The target is a SEL1-like repeat protein from Escherichia coli.

Target sequence: MLAEMYLYGTKDTIKDENHALHWYEKAARLGATEAQHQTAAMYAQGTGTKIDNKQAWMWLTIAGNNNPWIEKDALRCLMSEQDIQDAEQTAANCKRLLRI

Starting minibinder sequence: SDEDEDDALDADVRAMAKLVYENVLRLATDPEIRRLARIGLDALERGTDEGVVFERDGNPEILSPRELLLQVLDEAREEGITLFEVMSEPASQ

Nothing here was measured; every structure and outcome comes from computational prediction.

The first design makes the binder changes R77S and E79N. R77, in helix 3, forms a salt bridge with target E25 and a hydrogen bond with target Y43, while E79 has no steady contact. The predicted effect is neutral, so the starting sequence remains the parent sequence. S77 hydrogen-bonds to E25 and N79 stays clear of the target, suggesting that a small polar group can partly stand in for arginine here.

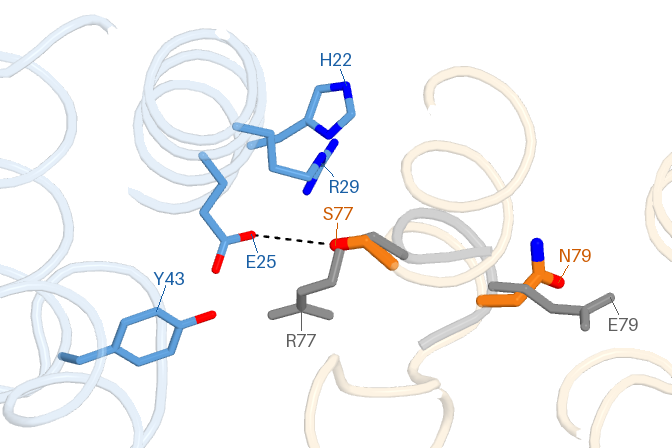
R77S and E79N near target H22, E25, R29 and Y43, with old side chains in gray, new ones in orange and target residues in blue. Each close-up shows one of several predicted models, with close polar atoms joined by dashes; only those that persist from model to model count as bonds in the text.

The next design combines V13Q in helix 1 with F84W in helix 4. V13 rests against target L97, and F84 lies among target K54, Q55, M58, D86, A87 and T90. The pair is predicted to stabilize the complex and enters the parent sequence. Q13 keeps the L97 contact and adds hydrogen bonds to target R99 and the R96 backbone. W84 meets the same residues as F84, though binder L83 loses touch with target M58. The new hydrogen bonds or the broader ring could each explain the gain.

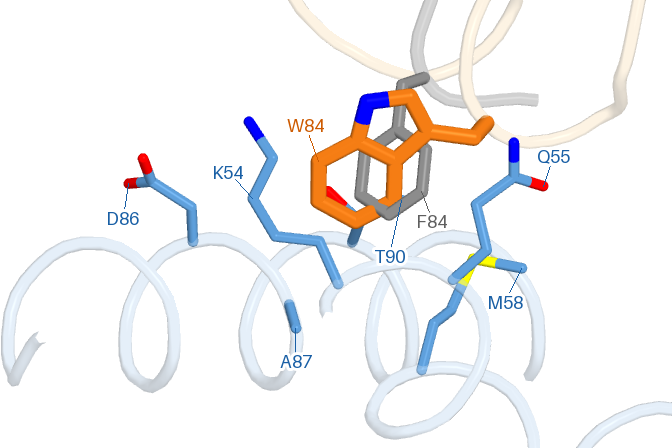
F84W among target K54, Q55, M58, D86, A87 and T90.

T82I alters a binder loop residue that both packs against and hydrogen-bonds to target Q55. This change is computed to be unfavorable and is dropped. I82 still touches Q55 but has no hydroxyl, so the lost hydrogen bond is a likely cost.

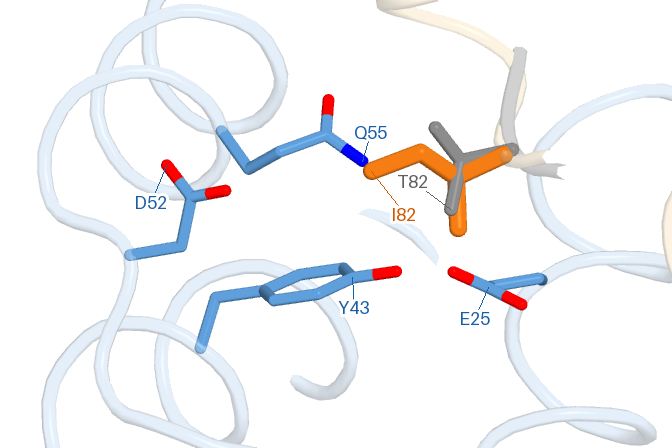
T82I with target E25, Y43, D52 and Q55.

R77S is then paired with T82D. In the current parent sequence, R77 lies against target H22 and E25, forms a salt bridge with E25 and hydrogen-bonds to H22 and Y43; T82 engages target Q55. The design is far inferior by the score. S77 retains only a hydrogen bond to H22, and binder E78 settles against that histidine. D82 preserves the Q55 contacts but brings a negative charge close to target D52. Since R77S was tolerated earlier, repulsion is a plausible cause, although that comparison involved a different parent sequence and a different accompanying change.

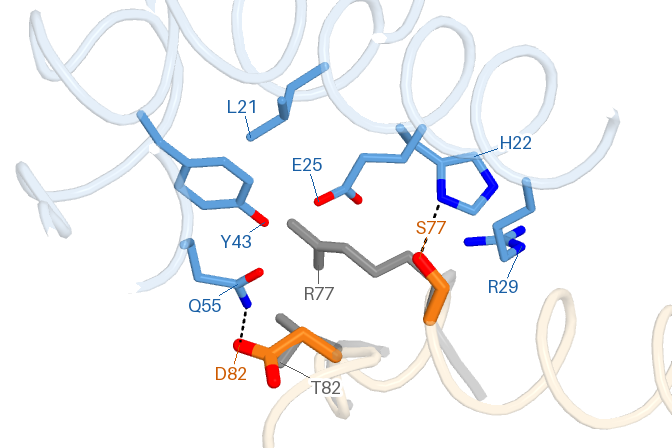
R77S and T82D with target L21, H22, E25, R29, Y43 and Q55.

Another design introduces D74E and W84Q. D74, in helix 3, forms salt bridges with target K26 and R29, and W84 covers the target patch around M58 and T90. Together the changes are predicted to destabilize the complex severely. E74 holds K26 but loses R29. Q84 touches only K54 and T90, hydrogen-bonding to the latter, while binder L83 regains M58. A flexible amide probably covers this patch poorly, but the lost salt bridge may contribute too.

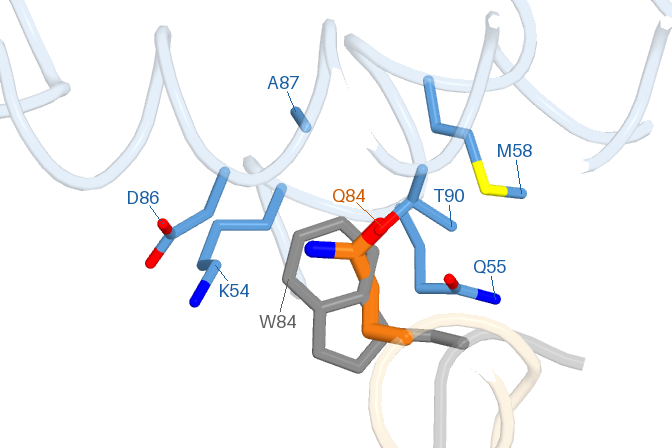
W84Q beside target K54, Q55, M58, D86, A87 and T90.

A8S and L73H come next. The backbone of A8, in a binder loop, hydrogen-bonds to target R99, and L73 in helix 3 leans on target R29. The predicted effect is negative. S8 has no steady contact, while H73 remains against R29. Binder D74 loses target K26 and binder L70 loses target L30, although new contacts form, including a salt bridge from binder E78 to K26. Either the released loop or the rearranged contacts along helix 3 might be responsible.

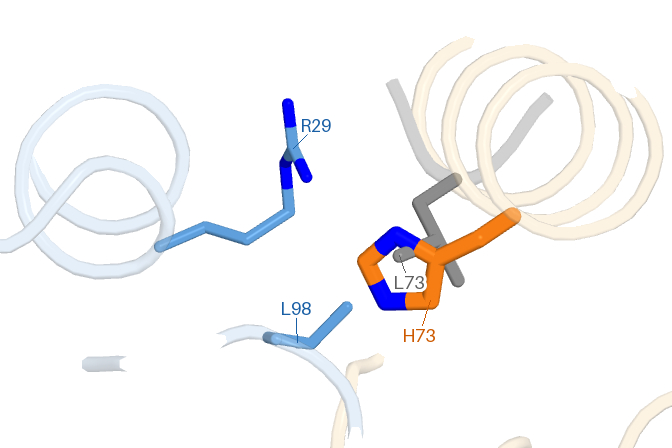
L73H near target R29 and L98.

The following design carries T82S and W84L, replacing the threonine that contacts target Q55 and the tryptophan beside target M58. It is predicted to diminish binding. S82 keeps the hydrogen bond to Q55 but no longer packs against it. L84 reaches target K54, Q55, M58 and T90 but misses D86 and A87. Binder L83 and M87 pick up M58 and T90, respectively, which apparently does not make up for the smaller side chains. The cost cannot be divided between the two changes.

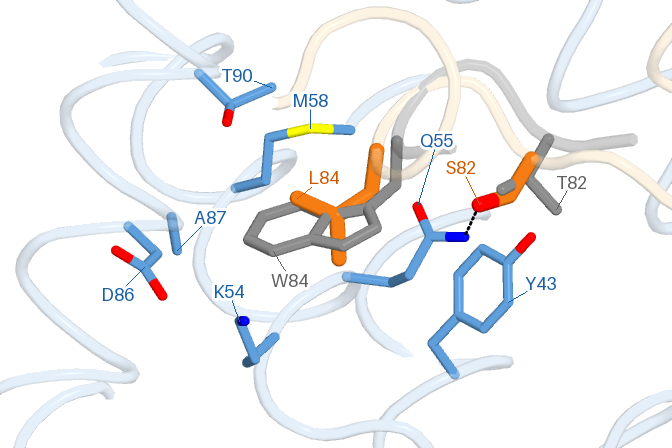
W84L and T82S with target Y43, K54, Q55, M58, D86, A87 and T90.

L9I changes a loop residue with no steady target contact, and the accompanying L70A shortens a helix 3 residue that touches target L30. By the score, the design is level with the parent sequence, which is retained. I9 makes no lasting contact, and A70 only grazes target R29. Binder V20 gains target L97 and the backbone of binder M87 bonds to target N93, while binder Q13 loses its bond to the R96 backbone. The L30 contact seems dispensable, or else these shifts offset its loss.

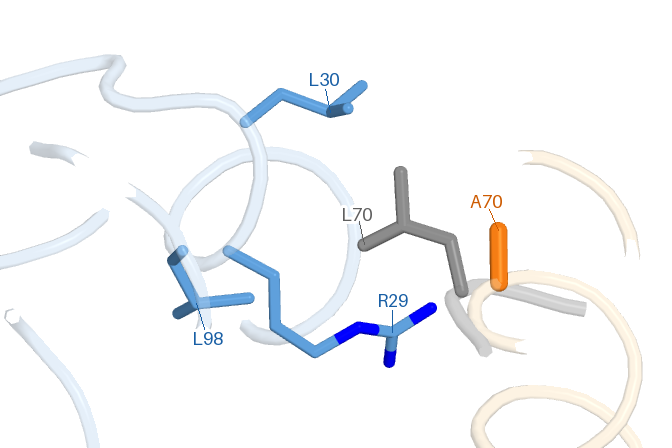
L70A near target R29, L30 and L98.

E78S and L83P are tested together. E78 just brushes target H22, whereas L83 in helix 4 sits against target W59 and C94. The computed effect is negligible, and neither change is kept. S78 also skims H22, and P83 contacts target Q55 and M58 instead. Elsewhere, binder L70 moves from target L30 to R29, and binder Q13 and R77 lose their hydrogen bonds to R96 and H22, respectively. Proline may be acceptable because position 83 begins the helix, where its rigid ring is least disruptive.

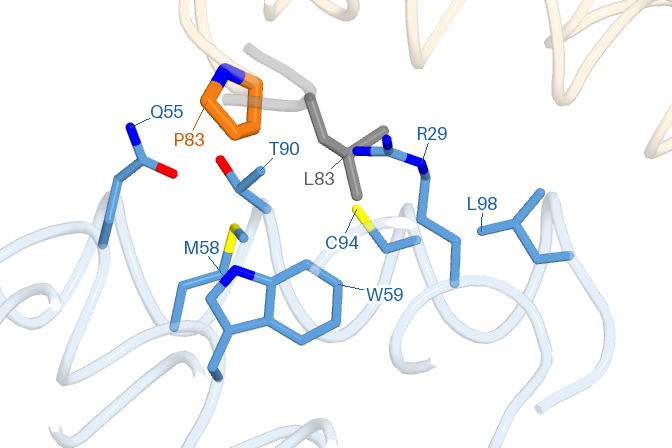
L83P with target R29, Q55, M58, W59, T90, C94 and L98.

E85D shortens an acidic side chain in helix 4 that has no steady contact with the target. The change is computed to be favorable and joins the parent sequence. D85 has no steady contact either, so the interface does not explain the gain. An effect on the start of the helix, next to binder W84, is possible but untested.

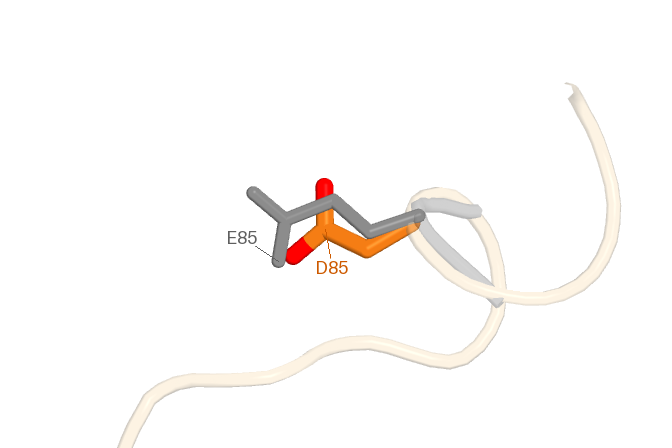
E85D, with no target residue close enough to be drawn.

E3V and R56A remove charges from the binder's N-terminal loop and first strand, at positions without lasting target contacts. The complex is predicted to be about as stable as before, and the parent sequence stands. V3 and A56 also stay off the target, which probably accounts for the indifference.

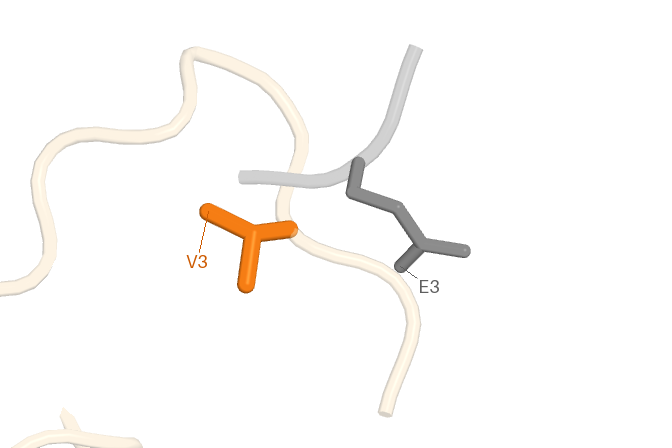
E3V, with no target residue near enough to appear.

A further design joins D2I, at a loop position that makes no steady contact, to L73F, where leucine meets target R29. It is neither superior nor inferior by the score and is set aside. I2 remains unengaged, while F73 keeps R29 and extends to target L98. There appears to be room for a ring, with no evident reward for the added contact.

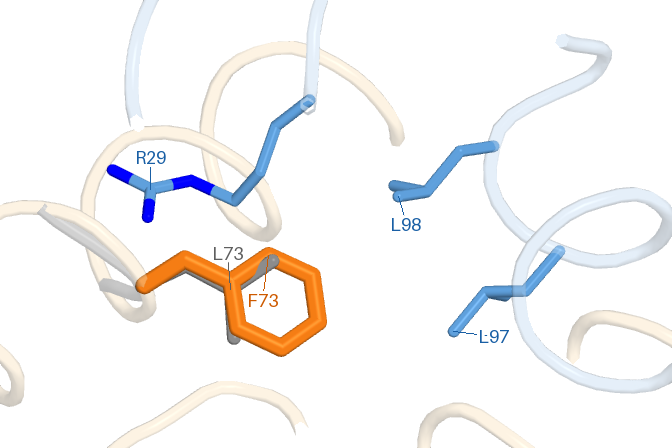
L73F near target R29, L97 and L98.

Q13M replaces the binder glutamine that packs against target L97 and hydrogen-bonds to R99 and the R96 backbone. This is predicted to diminish binding. M13 merely lies against R99, giving up both the hydrogen bonds and L97. Methionine has similar reach but no amide, so polar bonding probably matters here. That also fits the earlier gain when Q13 replaced valine, although W84 arrived with it.

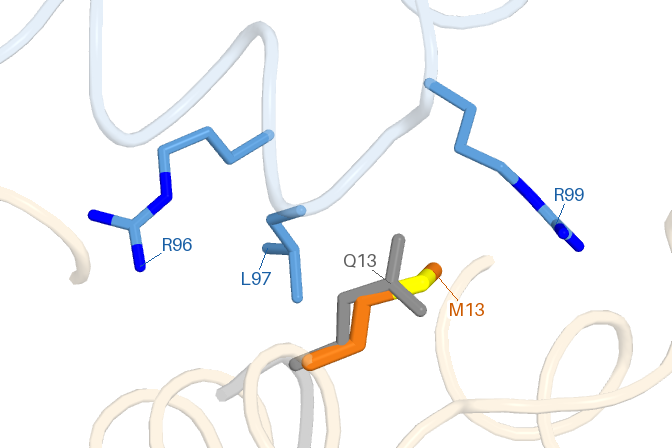
Q13M beside target R96, L97 and R99.

L69F enlarges a helix 3 residue that rests on target L97. The design is inferior by the score. F69 touches both L97 and L98, so lost contact does not explain the result. The rigid ring may fit less comfortably than leucine between the binder and this end of the target.

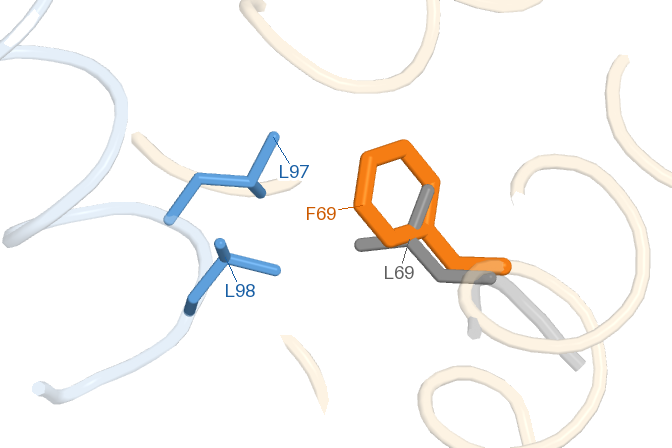
L69F against target L97 and L98.

I81L and T82S alter neighbors in the loop before helix 4. I81 has no steady target contact, and T82 hydrogen-bonds to target Q55. The pair is computed to be unfavorable. L81 stays away from the target and S82 keeps the hydrogen bond, leaving the contacts no explanation to offer. Both changes remove branching next to the backbone, which could loosen the loop. T82S has now appeared in two inferior designs, though never alone.

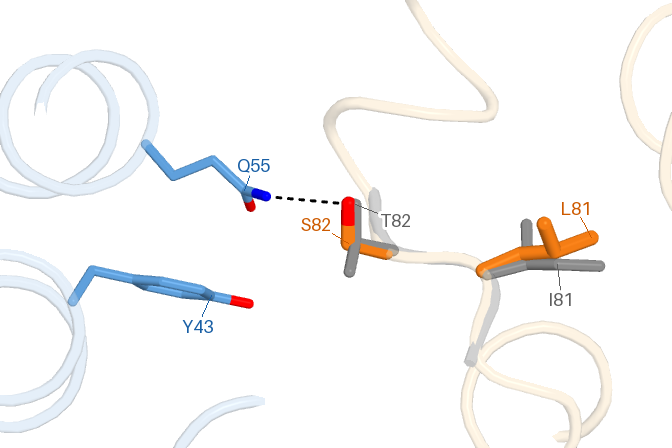
T82S and I81L with target Y43 and Q55.

L73F is then made by itself, again replacing the leucine against target R29. The predicted effect is essentially nil, and the parent sequence is unchanged. F73 once more touches R29 and L98. This suggests that the ring is simply tolerated, and that D2I was not masking a benefit.

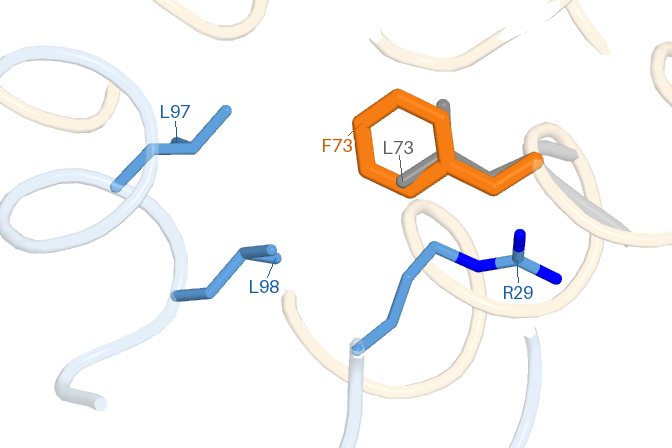
L73F alone, with target R29, L97 and L98.

The best design overall carries V13Q, F84W and E85D. It is far superior to the starting sequence by the score, and its interface is predicted with confidence.

Its sequence is: SDEDEDDALDADQRAMAKLVYENVLRLATDPEIRRLARIGLDALERGTDEGVVFERDGNPEILSPRELLLQVLDEAREEGITLWDVMSEPASQ

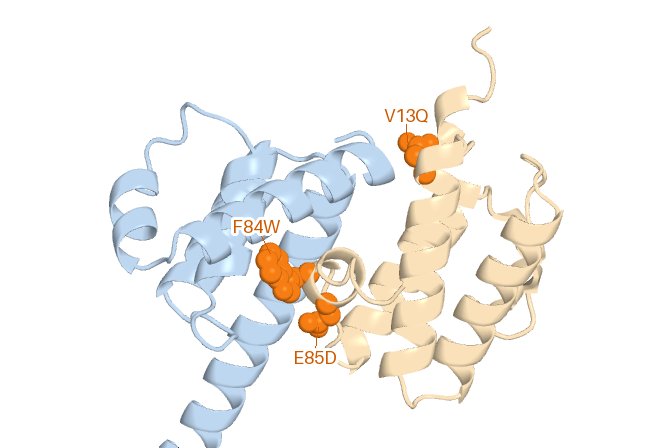
The whole final complex, with the target in pale blue, the binder in pale orange and side chains that differ from the start as orange spheres.

At the target's C-terminal end, the predictions favor hydrophobic packing surrounded by hydrogen bonds. Binder M16, L69 and M87 gather around target L97, and binder Q13 bonds to R96 and R99. Binder E5, D6 and A8 also engage R99, while binder R66 bonds to the L98 backbone. Position 13 appears to need a polar side chain with glutamine's reach, and position 69 prefers leucine to phenylalanine.

Against the target patch of K54, Q55, M58, D86, A87 and T90, the predictions favor a large aromatic at binder position 84; designs with leucine or glutamine there fare worse, though each has a second change. Threonine is preferred at 82, facing target Q55, and aspartate at 85 for reasons the contacts leave open. Along helix 3, the favored design matches charges, with binder D74 against target K26 and R29 and binder R77 against target E25, although serine at 77 is tolerated in one setting.

Binder positions 70, 73 and 83 contact the target but accept alanine, phenylalanine and proline, respectively, with no predicted gain. The predictions argue against nonpolar replacements at 13 or 82, extra bulk at 69 and, more tentatively, a small side chain at 84 or an acidic one near target D52.